Editing a minibinder against a Ditylenchus LIM domain protein

The surface this binder covers is made of strand, helix and neighbouring loops, with exposed backbone and hydrophobic side chains lying among charged ones. It belongs to a LIM domain-containing protein from Ditylenchus, and the binder is an 89-residue, mostly helical miniprotein.

Target sequence: MNFGTSYTSSTIEKPCGICGKSVAPADKIIVERTDIHKQCFNCGVCDAALKQGSCAMEKGIYGLRWYCSGAGTNRCALLNKAEKEAKLKAKGAQPVKK

Starting binder: SRAMRMRVIDRMRDILGTFNLRRKRRRRIMRTFRLFRRKYARSRAAVTKADAIRILRRVFRENGITDPDMLVFFVLLIRNVMDDIAAEN

Predicted starting complex, target first:
Amino acid sequence: MNFGTSYTSSTIEKPCGICGKSVAPADKIIVERTDIHKQCFNCGVCDAALKQGSCAMEKGIYGLRWYCSGAGTNRCALLNKAEKEAKLKAKGAQPVKK
Amino acid sequence: SRAMRMRVIDRMRDILGTFNLRRKRRRRIMRTFRLFRRKYARSRAAVTKADAIRILRRVFRENGITDPDMLVFFVLLIRNVMDDIAAEN
Repeated sequence: MNFGTSYTSSTIEKPCGICGKSVAPADKIIVERTDIHKQCFNCGVCDAALKQGSCAMEKGIYGLRWYCSGAGTNRCALLNKAEKEAKLKAKGAQPVKK
Repeated sequence: SRAMRMRVIDRMRDILGTFNLRRKRRRRIMRTFRLFRRKYARSRAAVTKADAIRILRRVFRENGITDPDMLVFFVLLIRNVMDDIAAEN
């Protein structure tokens, strides 16, 4: 939304590293130098909410994905490669191609 | 074989590199990994997942590592790495 007196700071916003849409400062977290919506920061496999310092980030055939790794989680970061790929495929993930 | 044990070690290091960890937690994990790596690389009789986990438990015992979360973390890491490598053959 644009107001008649819009405040223009830096308007170069990086898109969310998970959903690809713009991230307003109030909605943003930065994890591993990636801007992410707070509500998008969930495990790629089990959808559990993630916390900085307690996750993993891995680039694979489905692009950049984040996984839970902490005590009391499913520890999806420690699933093997084939299992991660199968679960992401089943959830409708699309391979990253040129 | 030594080549296989090194494949396991290299894969473990690669996976650990994907983790976003608090500084203190990262130091503890990396220390534990280096201790395991040293003993596991030299363990000529270590072939199975059970062998690798037995070595891991020895590392914990010998170095006074009692954190149960650390044990679960490394057991899962070793098992998943060795499963991945087996599937590649």

Every structure and every effect on binding described here is computed, not measured. At the start, the binder's Thr18, Phe19 and Asn20 lie along a target strand, while its fourth helix covers the region around target Leu78. Each step makes one edit to the current lead, the best design so far.

1. Does D69E hurt or help binding? Neither, by prediction, so the starting design remains the current lead. Binder Asp69, in the fourth helix, forms a salt bridge with target Arg75. The longer glutamate keeps that bridge and also reaches target Ala71, which suggests that either acid serves and the extra touch adds little.

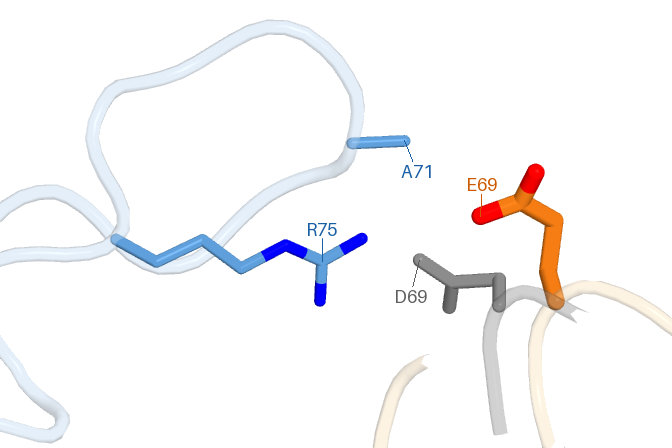
D69E beside target Ala71 and Arg75, with the old side chain gray, the new one orange and target residues blue. Dashes in these pictures mark polar contacts in a single prediction; the text follows the consensus of the predictions, so the two can differ.

2. Is D51N a favourable change? Yes, it is predicted to be highly favourable, and it is carried forward. Neither aspartate nor asparagine at this third-helix position keeps in contact with the target, although binder Arg22 now rests against target Gly53. Removing a negative charge may act indirectly, but the contacts do not explain so large a gain.

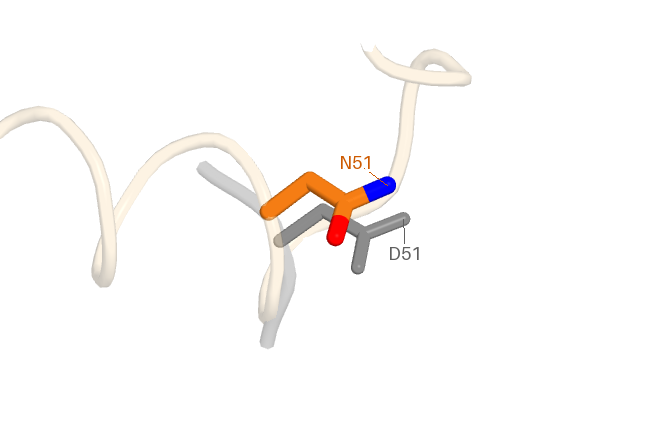
D51N, with no target residue near enough to draw.

3. Does N20S tend to improve binding or spoil it? It is predicted to spoil it, and Asn20 stays. In the binder's strand, both side chains hydrogen-bond to target Glu32 and the backbone of Gly53, and the backbone pairing with target Ser54 and Cys55 survives. Binder Arg22, however, loses its backbone hydrogen bond and packing with target Gly53, so the shorter serine may support the adjoining loop less well.

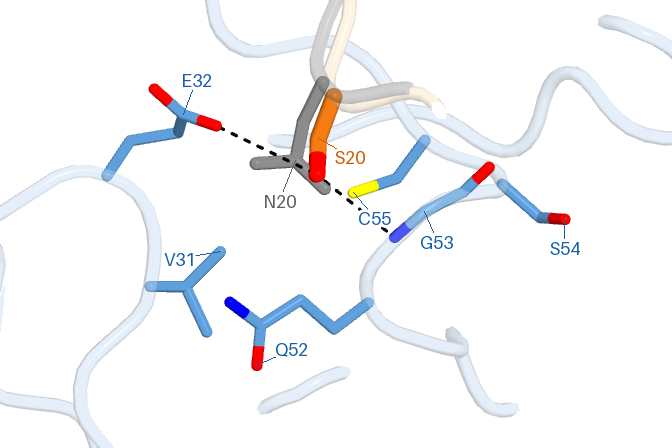
N20S among target Val31, Glu32, Gln52, Gly53, Ser54 and Cys55.

4. What does L76F do to binding strength? Computed strength falls sharply, and the edit is dropped. Leucine and phenylalanine both lie against target Leu78, but farther along the fourth helix, binder Asp84 loses its hydrogen bond to the backbone of target Lys81. The bulkier, rigid ring may shift how the helix sits.

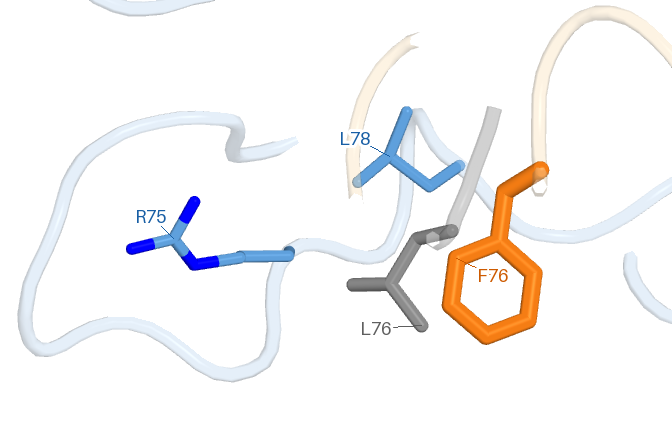
L76F next to target Arg75 and Leu78.

5. Would D84N help or hurt the interaction? It is expected to hurt badly, so the current lead stands. Binder Asp84 hydrogen-bonds to the backbone of target Lys81, whereas asparagine only grazes target Leu79 and Asn80. Binder Phe73 also leaves target Leu78, and binder Asn80 loses its hydrogen bond to that residue's backbone and its packing with target Asn80. A carboxylate is a strong acceptor for a backbone NH, and this one probably anchors the fourth helix.

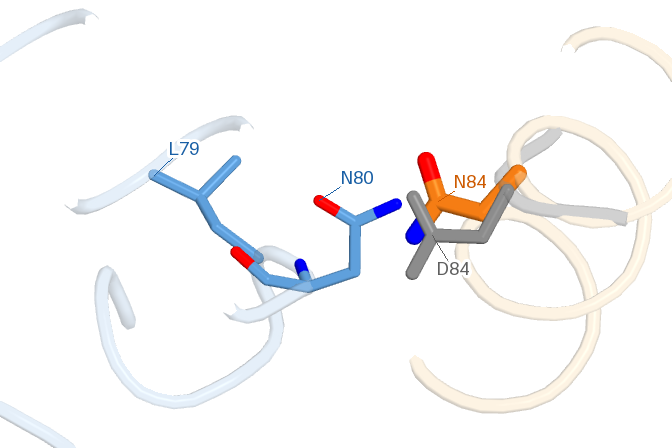
D84N near target Leu79 and Asn80, with the old binder laid onto the new pose.

6. Is binding better after F19T? No, it is predicted to be far worse, and Phe19 is kept. From the binder's strand, the phenyl ring meets target Ala56, Ser69, Ala77 and Leu78, spanning strand and helix. With threonine the binder cannot be placed reliably, so there are no new contacts to read. Presumably a small polar side chain cannot fill this largely hydrophobic pocket.

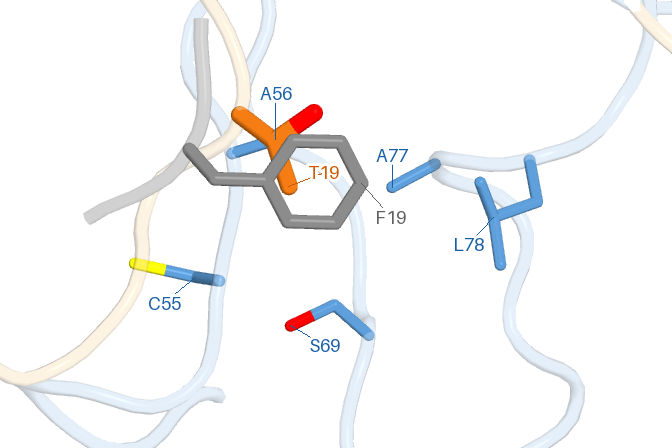
F19T laid onto the earlier design's pose, with target Cys55, Ala56, Ser69, Ala77 and Leu78.

7. Does I15K hurt or help? It helps greatly in the prediction, and joins D51N in the current lead. Ile15, in the binder's first helix, has no lasting contact with the target. Lysine reaches target Glu58 for a salt bridge and hydrogen-bonds to the backbone of target Ala77, while binder Asn80 gains a hydrogen bond to the backbone of target Asn80. These gains apparently outweigh any repulsion from nearby target Lys84.

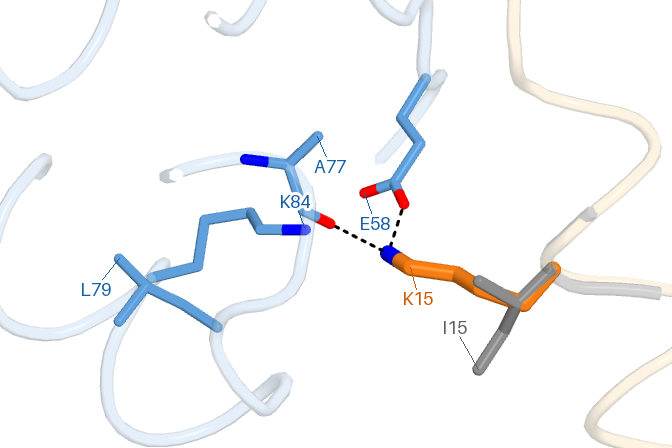
I15K with target Glu58, Ala77, Leu79 and Lys84.

8. Is K15N favourable for binding? No, it is computed to be very unfavourable, and lysine stays. Asparagine loses the links to target Glu58 and Ala77 and forms no stable replacement. Binder Thr18 also comes away from target Glu58, and binder Asn80 from target Asn80. Since neither isoleucine nor asparagine engages the target, this position seems to need lysine's reach and positive charge.

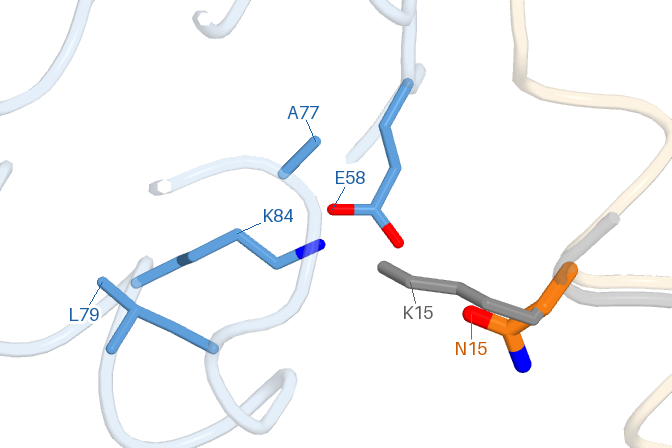
K15N with target Glu58, Ala77, Leu79 and Lys84.

9. How does F19W affect binding strength? Predicted strength drops steeply, and the edit is set aside. Tryptophan touches the same target residues as phenylalanine, but binder Lys15 loses its hydrogen bond to target Ala77, binder Arg22 its backbone bond to target Gly53, and binder Val72 its packing with target Arg75. The larger ring seems to fit only at its neighbours' expense.

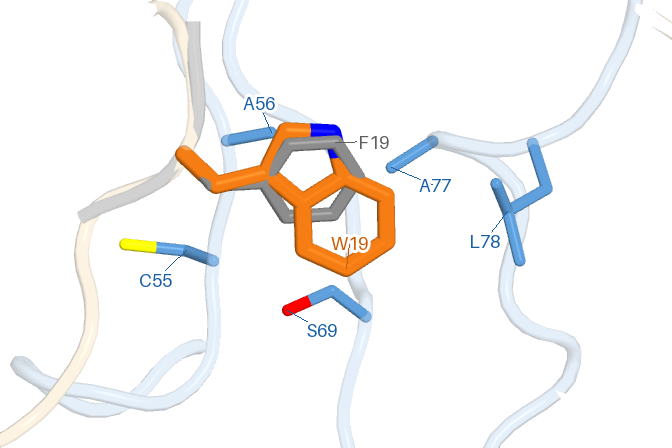
F19W among target Cys55, Ala56, Ser69, Ala77 and Leu78.

10. Would F19S help the interaction or hurt it? The modelled interaction suffers severely, and the current lead is unchanged. As with threonine, no dependable placement of the binder emerges once the ring against target Ala56, Ser69, Ala77 and Leu78 is gone. Taken with tryptophan, this suggests a pocket closely matched to phenylalanine's size and hydrophobicity.

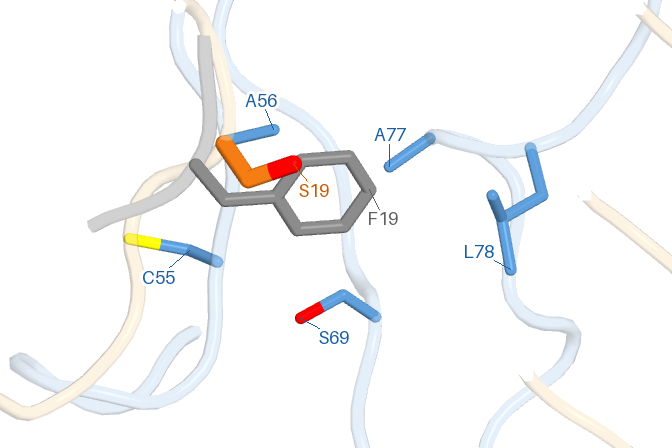
F19S laid onto the earlier design's pose, with target Cys55, Ala56, Ser69, Ala77 and Leu78.

11. Is binding better after R22S, or not? Predicted binding is about the same, so Arg22 remains. In this binder loop, serine gives up arginine's packing against target Gly53 but keeps the backbone hydrogen bond to it. That bond needs no particular side chain, which may be why the edit is tolerated.

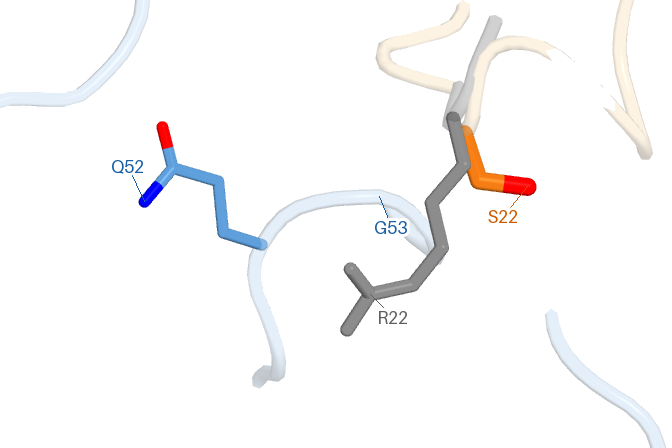
R22S beside target Gln52 and Gly53.

12. Does L21R hurt or help binding? It is predicted to hurt, and is not kept. Leu21, in the binder's strand, only brushes target Gly53, and arginine adds similarly faint contact with target Ser69 and Gly70. Binder Asn80 gains a hydrogen bond to the backbone of target Leu79 but stops packing against target Leu78, and binder Arg22 loses its hold on target Gly53. The cost probably lies in these disturbances elsewhere.

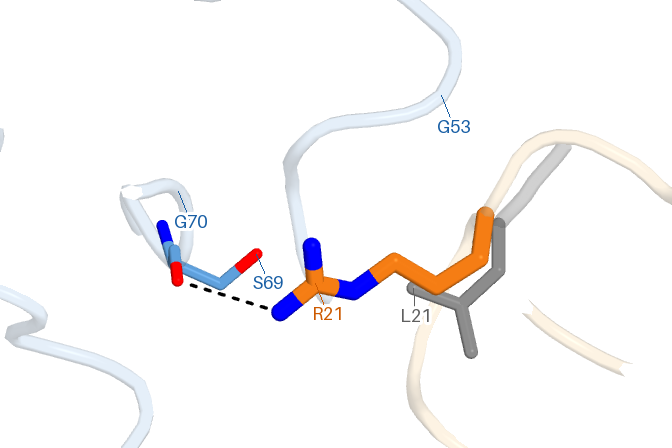
L21R near target Gly53, Ser69 and Gly70.

13. Is L77M a favourable change? It is computed to be neutral, and leucine stays. Both side chains reach from the binder's fourth helix to target Leu78, so a flexible hydrophobic residue of similar size appears to do the same job.

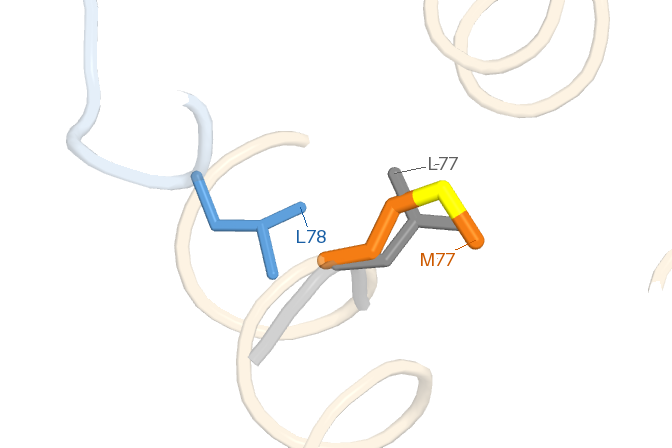
L77M next to target Leu78.

14. Does L56I tend to improve or spoil binding? It seems to do neither in the prediction, and is not carried forward. Neither isomer holds a target contact from the binder's third helix. Binder Leu76 loses its packing with target Arg75, and binder Asn80 its hydrogen bond to the backbone of target Asn80, so evidently not every lost contact is costly.

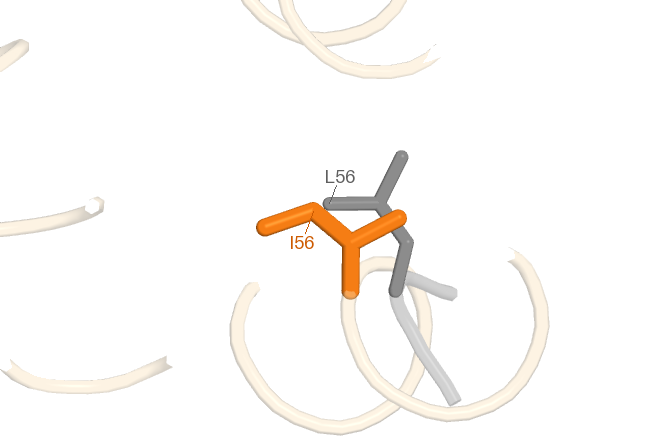
L56I, with no target residue close enough to show.

15. What is the impact of T18W on binding strength? Predicted strength decreases greatly, and Thr18 is retained. At the end of the binder's first helix, both residues make a backbone hydrogen bond with target Met57 and lie against target Glu58. The large indole may be hard to accommodate, but the unchanged contacts leave the loss unexplained.

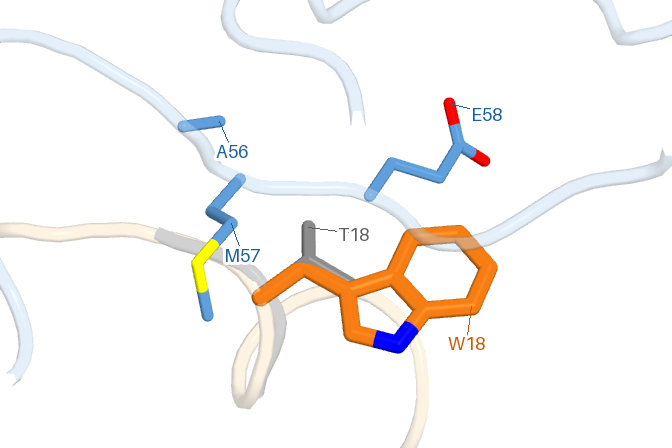
T18W alongside target Ala56, Met57 and Glu58.

16. Would R22M help or hurt the interaction? Neither, really, as modelled, and the current lead stands. Methionine keeps both the backbone hydrogen bond and the packing that binder Arg22 has with target Gly53. Together with serine, it suggests that a positive charge is dispensable here.

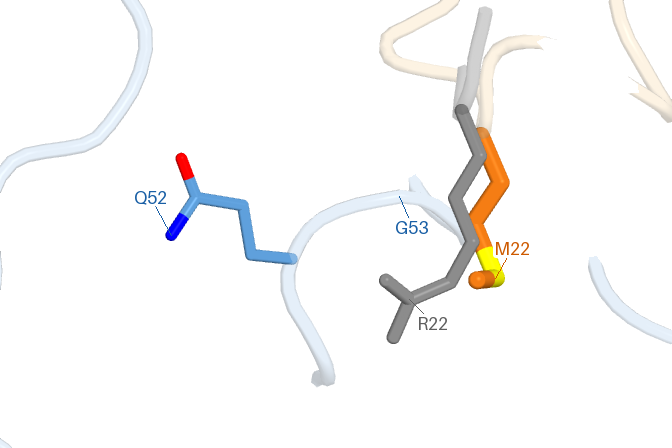
R22M beside target Gln52 and Gly53.

17. Is binding better after T32V? No, predicted binding is essentially unchanged, and threonine stays. Neither residue engages the target steadily from the binder's second helix, so exchanging a hydroxyl for a methyl probably matters little to the interface.

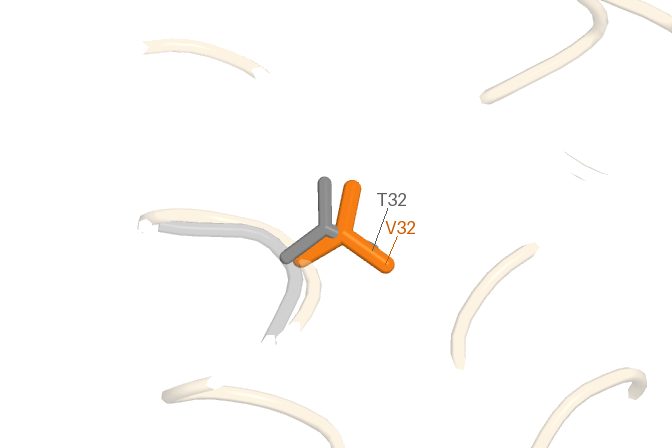
T32V, with no target residue near enough to draw.

The best design overall is D51N+I15K, predicted to bind far better than the start, with a confidently modelled interface.

Final binder: SRAMRMRVIDRMRDKLGTFNLRRKRRRRIMRTFRLFRRKYARSRAAVTKANAIRILRRVFRENGITDPDMLVFFVLLIRNVMDDIAAEN

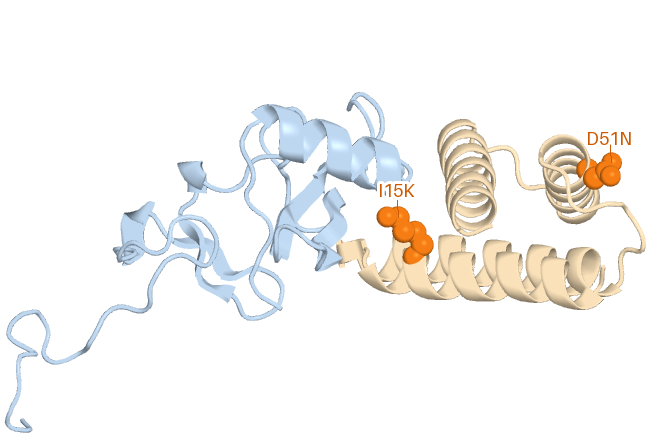
The whole final complex, with the target pale blue, the binder pale orange and the side chains changed by D51N+I15K as orange spheres.

What, then, does this target want from a binder? The predictions favour phenylalanine at binder position 19, in the pocket of target Ala56, Ser69, Ala77 and Leu78. On either side they favour binder Thr18 and Asn20, which pair with the target's backbone, the asparagine also reaching target Glu32. At binder position 15 they favour a long, positive side chain, lysine, to meet target Glu58 and the backbone of Ala77. In the fourth helix they favour leucine at 76 and leucine or methionine at 77 against target Leu78, aspartate at 84 for the backbone of target Lys81, and either acid at 69 opposite target Arg75. Away from the interface, they prefer asparagine to aspartate at binder position 51, for reasons that remain unclear.

Binder position 22 accepts varied side chains, with its backbone bond intact. The predictions argue against small polar residues or tryptophan at binder position 19, bulky rings at 18 and 76, serine at 20, arginine at 21, and removing the charge at 15 or 84.